Q: The target is a metal-sulfur cluster assembly factor from Burkholderiales: MASNPVGEALVAQARERLRQVMDPELGVNIVDLGLVESLHASAEGLALRMTLTSAACPMAESLLDEVEASLQALLPAPLQLDIELVFDPPWTPARMSAAARAQLGWGESAP

The starting binder is an antibody Fv, numbered sequentially along each chain: VH: EVQLVQSGAEVKKPGESLKISCKGSGYTSNTYRNHWVRQAPGQRLEWMGSIALYNGETAYNQKFKDRFVFSLDTSVSTAYLQISSLKAEDTAVYYCARTGPRNRQYWGQGTTVTVSS VL: DIQMTQSPSSVSASVGDRVTITCSASQGIKNKFNWYQQKPGKAPKLLIYHASTLESGVPSRFSGSGSGTDFTLTISSLQPEDFATYYCQYAGREILTFGGGTKLEIK

Modelled complex:
């Protein structure tokens, strides 16, 4: 089945919105931080699987509010937003982009 | 379709304990919390607290910090409310609720608890 | 802590009347605000979520307005089945806060 150009555009827009969402503790956007596991569009809307740097992150609720608000802005009714938190495998600094590592001063290897 | 199904009505004596279940099905994001709400006969709706589906962290209304315990099983589909040392004033309907996108809420049918001698 | 002040506590009105119920938040809550109808012996029924969005299956005579701190539920033409208690709610992710309720009695 050929890719859905409308769905691909929605995913690209969603990913760009997520690059504006900062992890409140590290100050790195959540895409570059490696928190996005998968992002898919369908006829029903948008499905995001994401993780956190820690399952016990005290700022998790605030971050989730911002993620939801950012993505909901792309989805007029009746399109739905489905966000799921996944913690297996757990996040590690190795998941960050090279740009994120440079921004934090971590270089090639994770701490 | 999102549904929350609660366990059945309970008749108890003072001093006993009980555990109410709330099983969710359908679309329910684990990024939200399960809330417990109490309504005593003739009274207003009263938020008791919540538990995070993704990690089990709790938040309690100060009034309900003693004798009321929220929990989840290893499946994030079922939340529990345990009440110990029951008192007559615990007689109420207990609701579970879960939040969805744009703060839409889904409610269980309620569990009637009667505590009498 | 966010407090919700709902008024009036009760109202008596006739079929066909326009009824307005208000709710004020102690601080700004954007659109994290819902209205519920509750009939005796029943679970609360969501009428309006996100301040002004009508829940599916709810009659169009119900409407919600406001944002920030001040919110209004309006019933444009009261029907006999609208006898109920109405609650406003702040719906935060971590906490929920209910107003005191408004008992609507039909004359």
């Amino acid at each position: 089945m050929a890719s859905n150009p409308v769905g691909e555009a929605l995913v690209a827009q969603a990913r760009e919105r997520l690059r504006q969402v900062m992890d409140p503790e590290l100050g790195v956007n959540i895409v570059d931080l490696g928190l996005v596991e998968s992002l898919h569009a369908s006829a029903e809307g948008l499905a995001l699987r994401m993780t956190l740097t820690s399952a016990a992150c005290p700022m998790a609720e605030s971050l989730l509010d911002e993620v939801e608000a950012s993505l909901q802005a792309l989805l007029p009714a009746p399109l739905q937003l489905d966000i799921e938190l996944v913690f297996d495998p757990p996040w590690t600094p190795a998941r960050m982009s090279a740009a994120a590592r440079a921004q934090l001063g971590w270089g090639e290897s994770a701490p | 379709e999102v549904q929350l199904v609660q366990s059945g009505a309970e008749v108890k004596k003072p001093g006993e304990s009980l555990k109410i279940s709330c099983k969710g099905s359908g679309y329910t994001s684990n990024t939200y919390r399960n809330h417990w709400v109490r309504q005593a006969p003739g009274q207003r709706l009263e938020w008791m607290g919540s538990i995070a589906l993704y990690n089990g962290e709790t938040a309690y209304n100060q009034k309900f910090k003693d004798r009321f315990v929220f929990s989840l099983d290893t499946s994030v589909s079922t939340a529990y409310l345990q009440i110990s040392s029951l008192k007559a004033e615990d007689t109420a309907v207990y609701y579970c609720a879960r939040t969805g996108p744009r703060n839409r809420q889904y409610w269980g049918q309620g569990t009637t608890v009667t505590v009498s001698s | 802590d966010i407090q919700m002040t709902q008024s009036p506590s009760s109202v008596s009105a006739s079929v066909g009347d326009r009824v307005t119920i208000t709710c004020s938040a102690s601080q700004g809550i954007k659109n994290k605000f819902n209205w519920y109808q509750q009939k005796p012996g029943k679970a609360p029924k969501l009428l309006i979520y996100h301040a002004s969005t009508l829940e599916s299956g709810v009659p169009s005579r119900f409407s919600g307005s406001g944002s920030g701190t001040d919110f209004t539920l309006t019933i444009s033409s009261l029907q006999p089945e609208d006898f109920a208690t109405y609650y406003c709610q702040y719906a935060g992710r971590e906490i929920l806060t209910f107003g005191g309720g408004t008992k609507l009695e039909i004359k």

Where is the site?

A: It spans a helix bearing target E61, L64, D65 and E68, a strand around target I83 and L85, and nearby loops. All structures and outcomes here are predicted, with no measurements behind them.

Q: The first round is VH T58→P, at a CDR-H2 position with no stable target contact. What's the likely effect?

A: Likely a gain in binding, making this the current lead. Proline makes no stable contact either, and VL R93 loses its salt bridges to target E61 and D65. The contacts don't explain the gain.

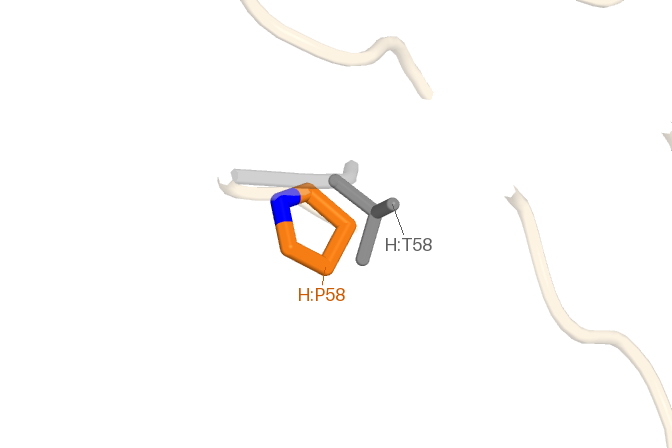
VH T58→P, with the old side chain gray and the new one orange; target residues, blue in close-ups, are too distant to appear. Each close-up shows one of several predicted models, with close polar atoms joined by dashes; only those that persist from model to model count as bonds in the text.

Q: VH R33 in CDR-H1 rests against target E61 and forms a salt bridge with it. Is VH R33→K an improvement or a regression?

A: A large predicted regression. No reliable binding pose emerges. Lysine keeps the charge, so arginine's reach or its broad hydrogen-bonding tip may matter.

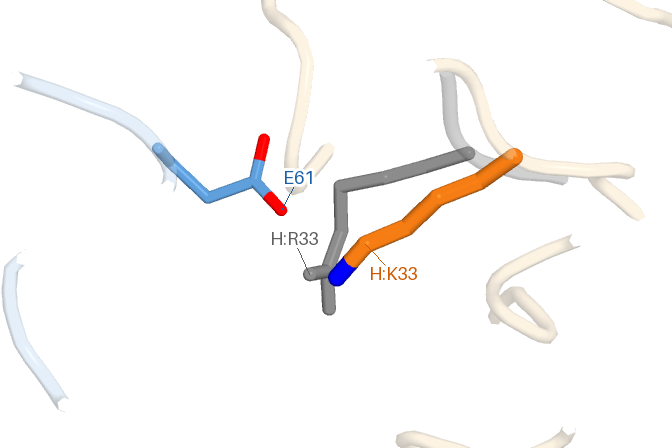
VH R33→K beside target E61.

Q: VL K32 in CDR-L1 pairs with target D65. True or false: VL K32→L would boost affinity.

A: False; predicted affinity goes down. Leucine makes no lasting contact. VL R93 picks up a salt bridge to target D65, but apparently cannot make up for the missing lysine.

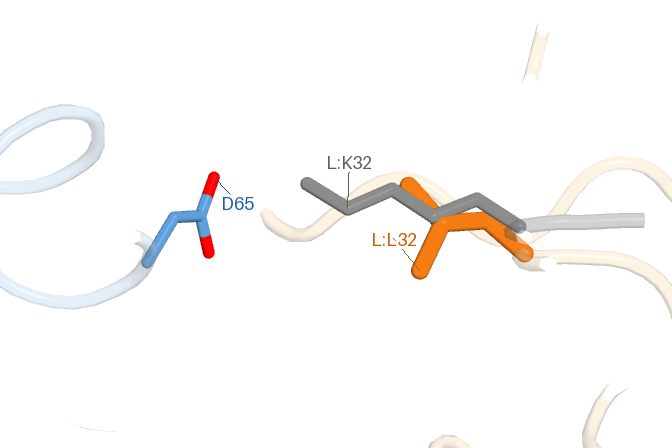
VL K32→L beside target D65.

Q: VL R93 in CDR-L3 lies against target E61 and L64 and forms a salt bridge with E68. How would you rate VL R93→E?

A: Very harmful, most likely. The variant cannot be placed on the target with confidence, plausibly because it brings a negative charge to an acidic helix.

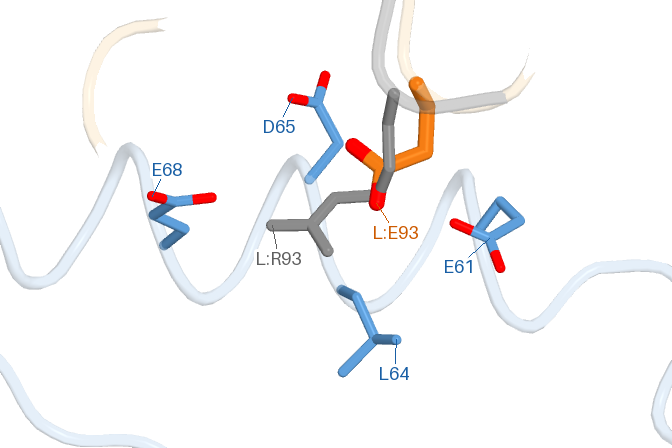
VL R93→E laid onto the earlier design's pose, with target E61, L64, D65 and E68.

Q: Can VL R93→V, replacing that same helix contact, out-bind the current lead?

A: No, it is predicted to fall far short, with no dependable pose. Valine is hydrophobic, but it cannot form the salt bridge and is probably too short to cover the same surface.

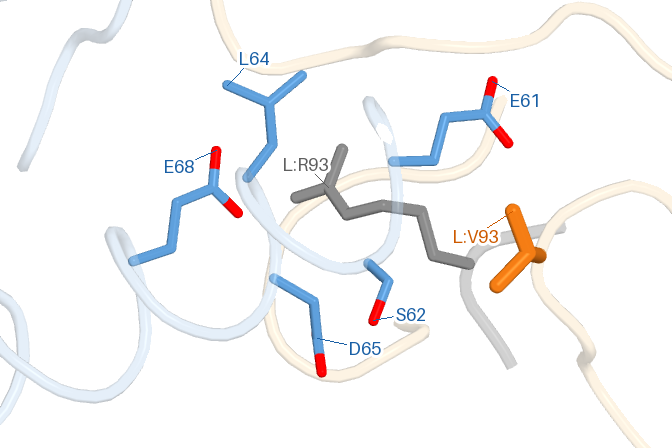
VL R93→V with target E61, S62, L64, D65 and E68.

Q: VH T31 in CDR-H1 nestles among target L64, I83, E84 and L85. Briefly, how does VH T31→K change binding?

A: It sharply erodes predicted binding and leaves the pose uncertain. Threonine fits where helix meets strand, and a long, charged lysine probably finds no room there.

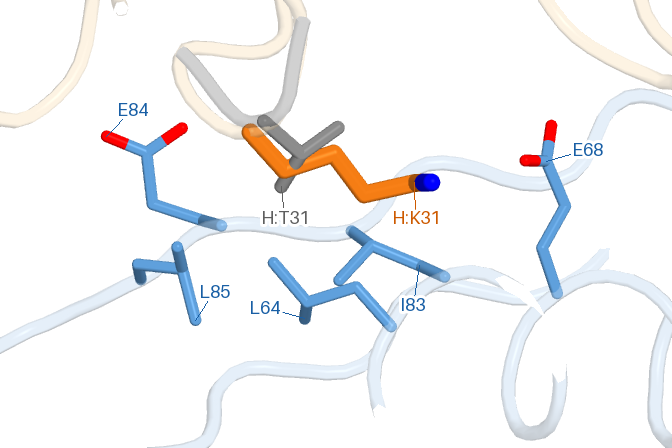
VH T31→K with target L64, E68, I83, E84 and L85.

Q: Back to VL R93, against target E61, L64 and E68. What should we expect from VL R93→G?

A: Likely a large loss in binding. No convincing complex forms. Glycine removes both the packing and the salt bridge, and may also loosen the loop.

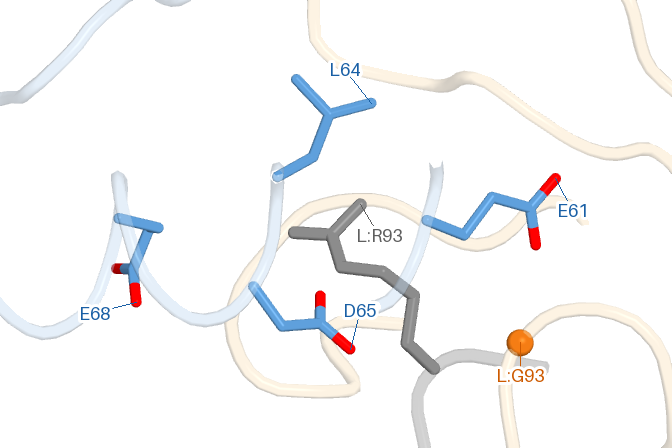
VL R93→G with target E61, L64, D65 and E68.

Q: VH T99 in CDR-H3 has no consistent contact with the target. Is VH T99→S a step forward or back?

A: A predicted step forward, and it joins VH T58→P in the current lead. Serine also stays off the target, but VH Y27 now rests on target D82 and hydrogen-bonds to D82 and E84. Removing a methyl group may let the neighbouring loops settle differently.

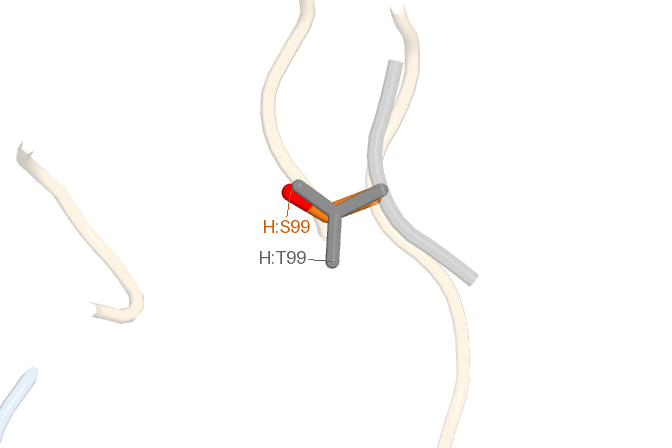
VH T99→S, with no target residue near enough to draw.

Q: VL K30 in CDR-L1 also lacks a stable contact. True or false: VL K30→G would raise affinity.

A: False; computed affinity drops. Glycine makes no stable contact either. VH Y54 gains packing against target L64, while VH Y27 loses its hold on target D82 and E84. That indirect loss may account for the drop.

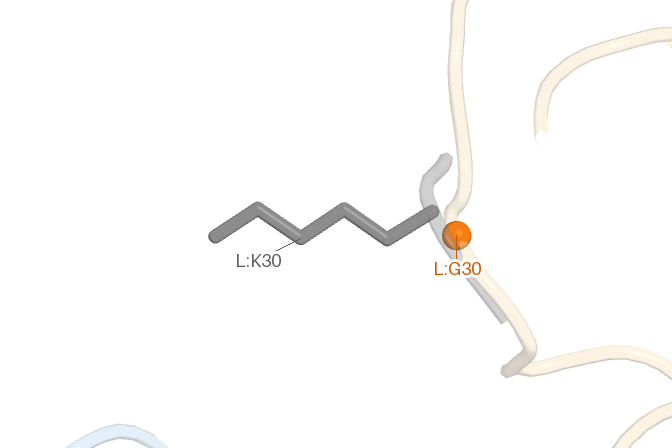
VL K30→G, with no target residue near enough to draw.

Q: In the current lead, VL R93 lies along target E61, L64 and D65 and still pairs with E68. How does VL R93→N rate?

A: Most likely very harmful, with no trustworthy pose. Asparagine is polar but short and neutral. Together with glutamate, valine and glycine, it suggests a need for length, positive charge or both.

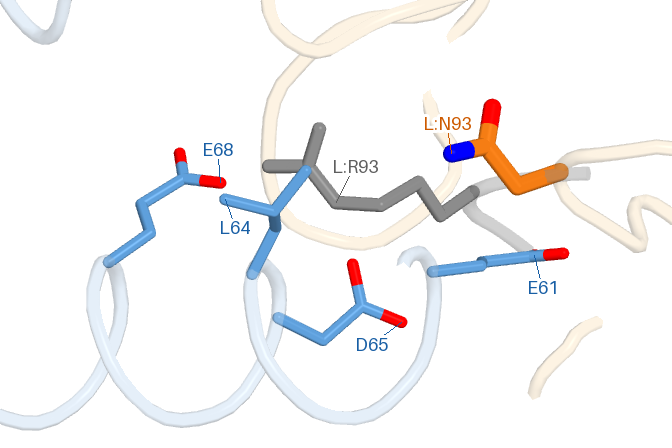
VL R93→N with target E61, L64, D65 and E68.

Q: Its neighbour VL E94 only grazes target E61. Can VL E94→K out-bind the current lead?

A: Yes, it is predicted to, and the mutation is carried forward. Lysine likewise just brushes target E61, while VL R93 regains its salt bridge to target D65. VH Y32 loses packing against target E68, VH R33 loses packing against target E61, and VH Y54 loses its hydrogen bond to that glutamate. Swapping a negative charge for a positive one near the acidic helix plausibly outweighs those losses.

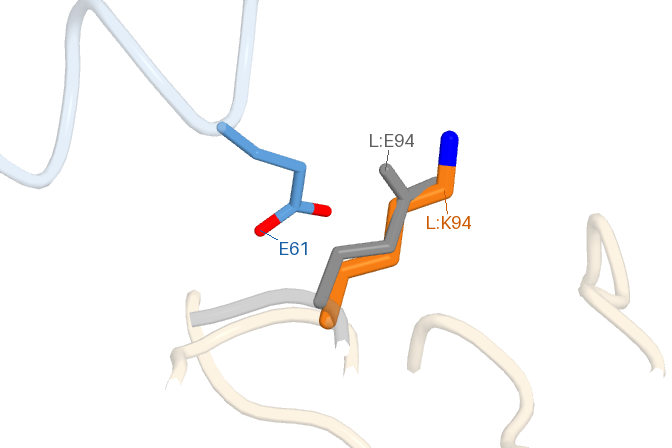
VL E94→K beside target E61.

Q: VH Y54 in CDR-H2 sits against target L85 and F87. What does VH Y54→T do to binding?

A: It greatly weakens modelled binding. Threonine still touches target L85 but loses F87, and VH R102 gains a backbone hydrogen bond with target E68. The aromatic ring probably covers this hydrophobic patch as a small side chain cannot.

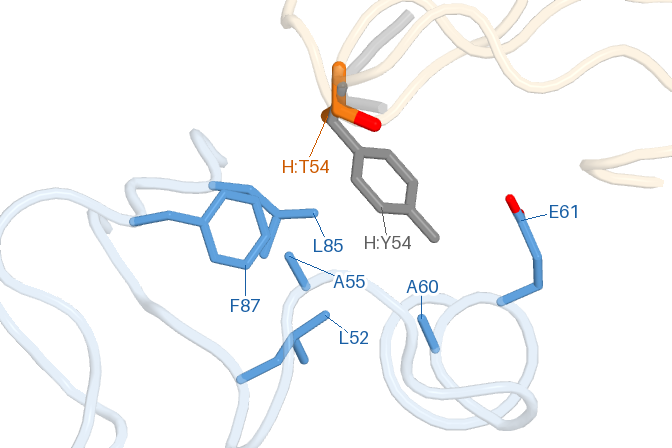
VH Y54→T with target L52, A55, A60, E61, L85 and F87.

Q: And the likely effect of VH Y54→K, replacing the same ring against target L85 and F87?

A: Likely a large loss in binding, with the pose unresolved. Lysine is long but charged and has no flat face, so length alone seems insufficient.

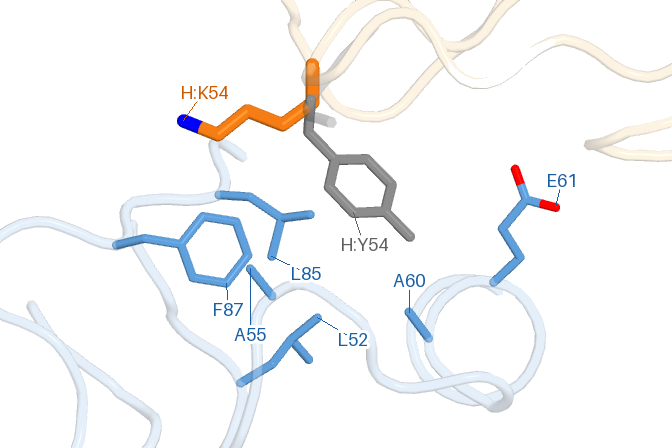
VH Y54→K with target L52, A55, A60, E61, L85 and F87.

Q: VH N55 in CDR-H2 hydrogen-bonds to the backbone of target A55. Is VH N55→L an improvement or a regression?

A: A large computed regression. Leucine leans on target A56 instead, and the pose shifts. VH Y54 gains a hydrogen bond to target E61, VL K30 meets target Q72, and VL K32 pairs with target E68, but VH Y27 loses target D82 and E84. The asparagine's hydrogen bond may help hold the binder in register.

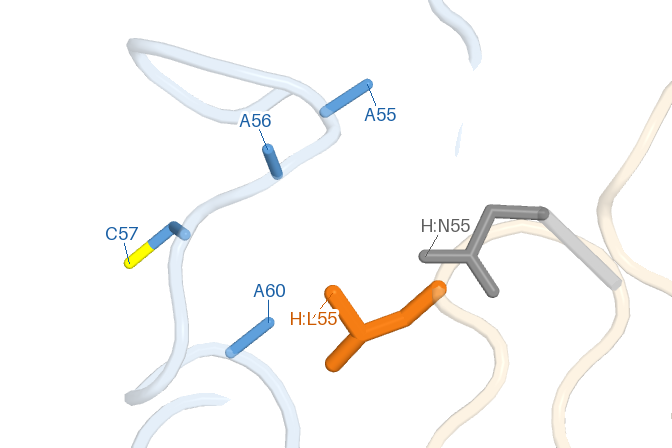
VH N55→L with target A55, A56, C57 and A60.

Q: VH R33 still forms its salt bridge with target E61. True or false: VH R33→D would boost affinity.

A: False; expected affinity falls. Aspartate makes no lasting contact, though VH R102 gains a backbone hydrogen bond with target E68. Lysine did more damage in an earlier lead, so charge alone doesn't explain this position. Both results suggest that arginine's particular geometry matters.

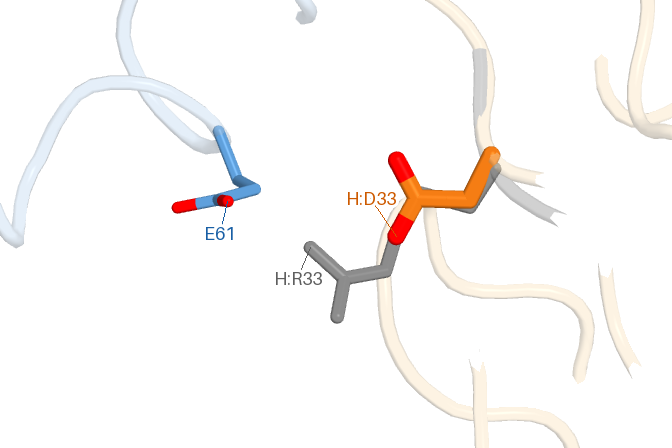
VH R33→D beside target E61.

Q: Which design comes out best overall?

A: The one carrying VH T58→P/VH T99→S/VL E94→K: VH: EVQLVQSGAEVKKPGESLKISCKGSGYTSNTYRNHWVRQAPGQRLEWMGSIALYNGEPAYNQKFKDRFVFSLDTSVSTAYLQISSLKAEDTAVYYCARSGPRNRQYWGQGTTVTVSS VL: DIQMTQSPSSVSASVGDRVTITCSASQGIKNKFNWYQQKPGKAPKLLIYHASTLESGVPSRFSGSGSGTDFTLTISSLQPEDFATYYCQYAGRKILTFGGGTKLEIK

It is predicted to bind far better than the start, with moderate confidence in the modelled interface.

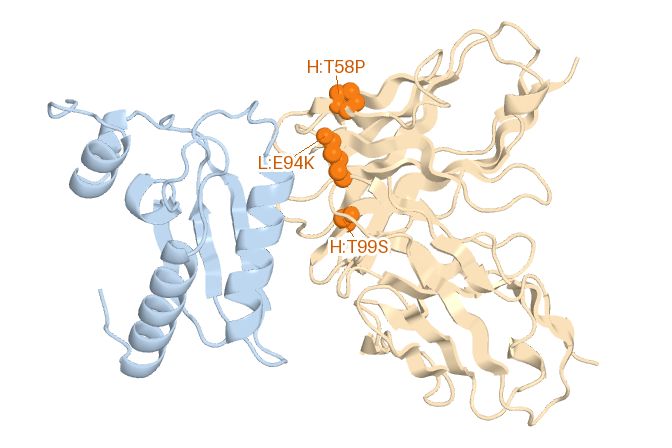
The final complex, with the target pale blue, the binder pale orange and the side chains that differ from the start as orange spheres.

Q: So what does this target want from a binder?

A: Along the acidic helix, the predictions favor long, positive side chains: VH R33 for target E61, VL K32 for target D65, and VL R93 for target D65 and E68. They also favor compact VH T31 between helix and strand, aromatic VH Y54 on target L85 and F87, and hydrogen-bonding VH N55 at target A55.

VH S29 and N30 bond to the strand's backbone, VH Y27 to its acidic side chains, and VH Y32 and R102 meet target E68 and Q72 respectively, though no mutation tests these five directly.

The predicted gains come from positions with little or no target contact: proline at VH 58, serine at VH 99 and lysine at VL 94. Such positions still need care, as VL K30→G shows. Above all, the predictions favor keeping the central contacts, and disfavor replacing VH R33 or VL R93, crowding VH 31, or giving up the ring at VH 54 or the hydrogen bond at VH 55.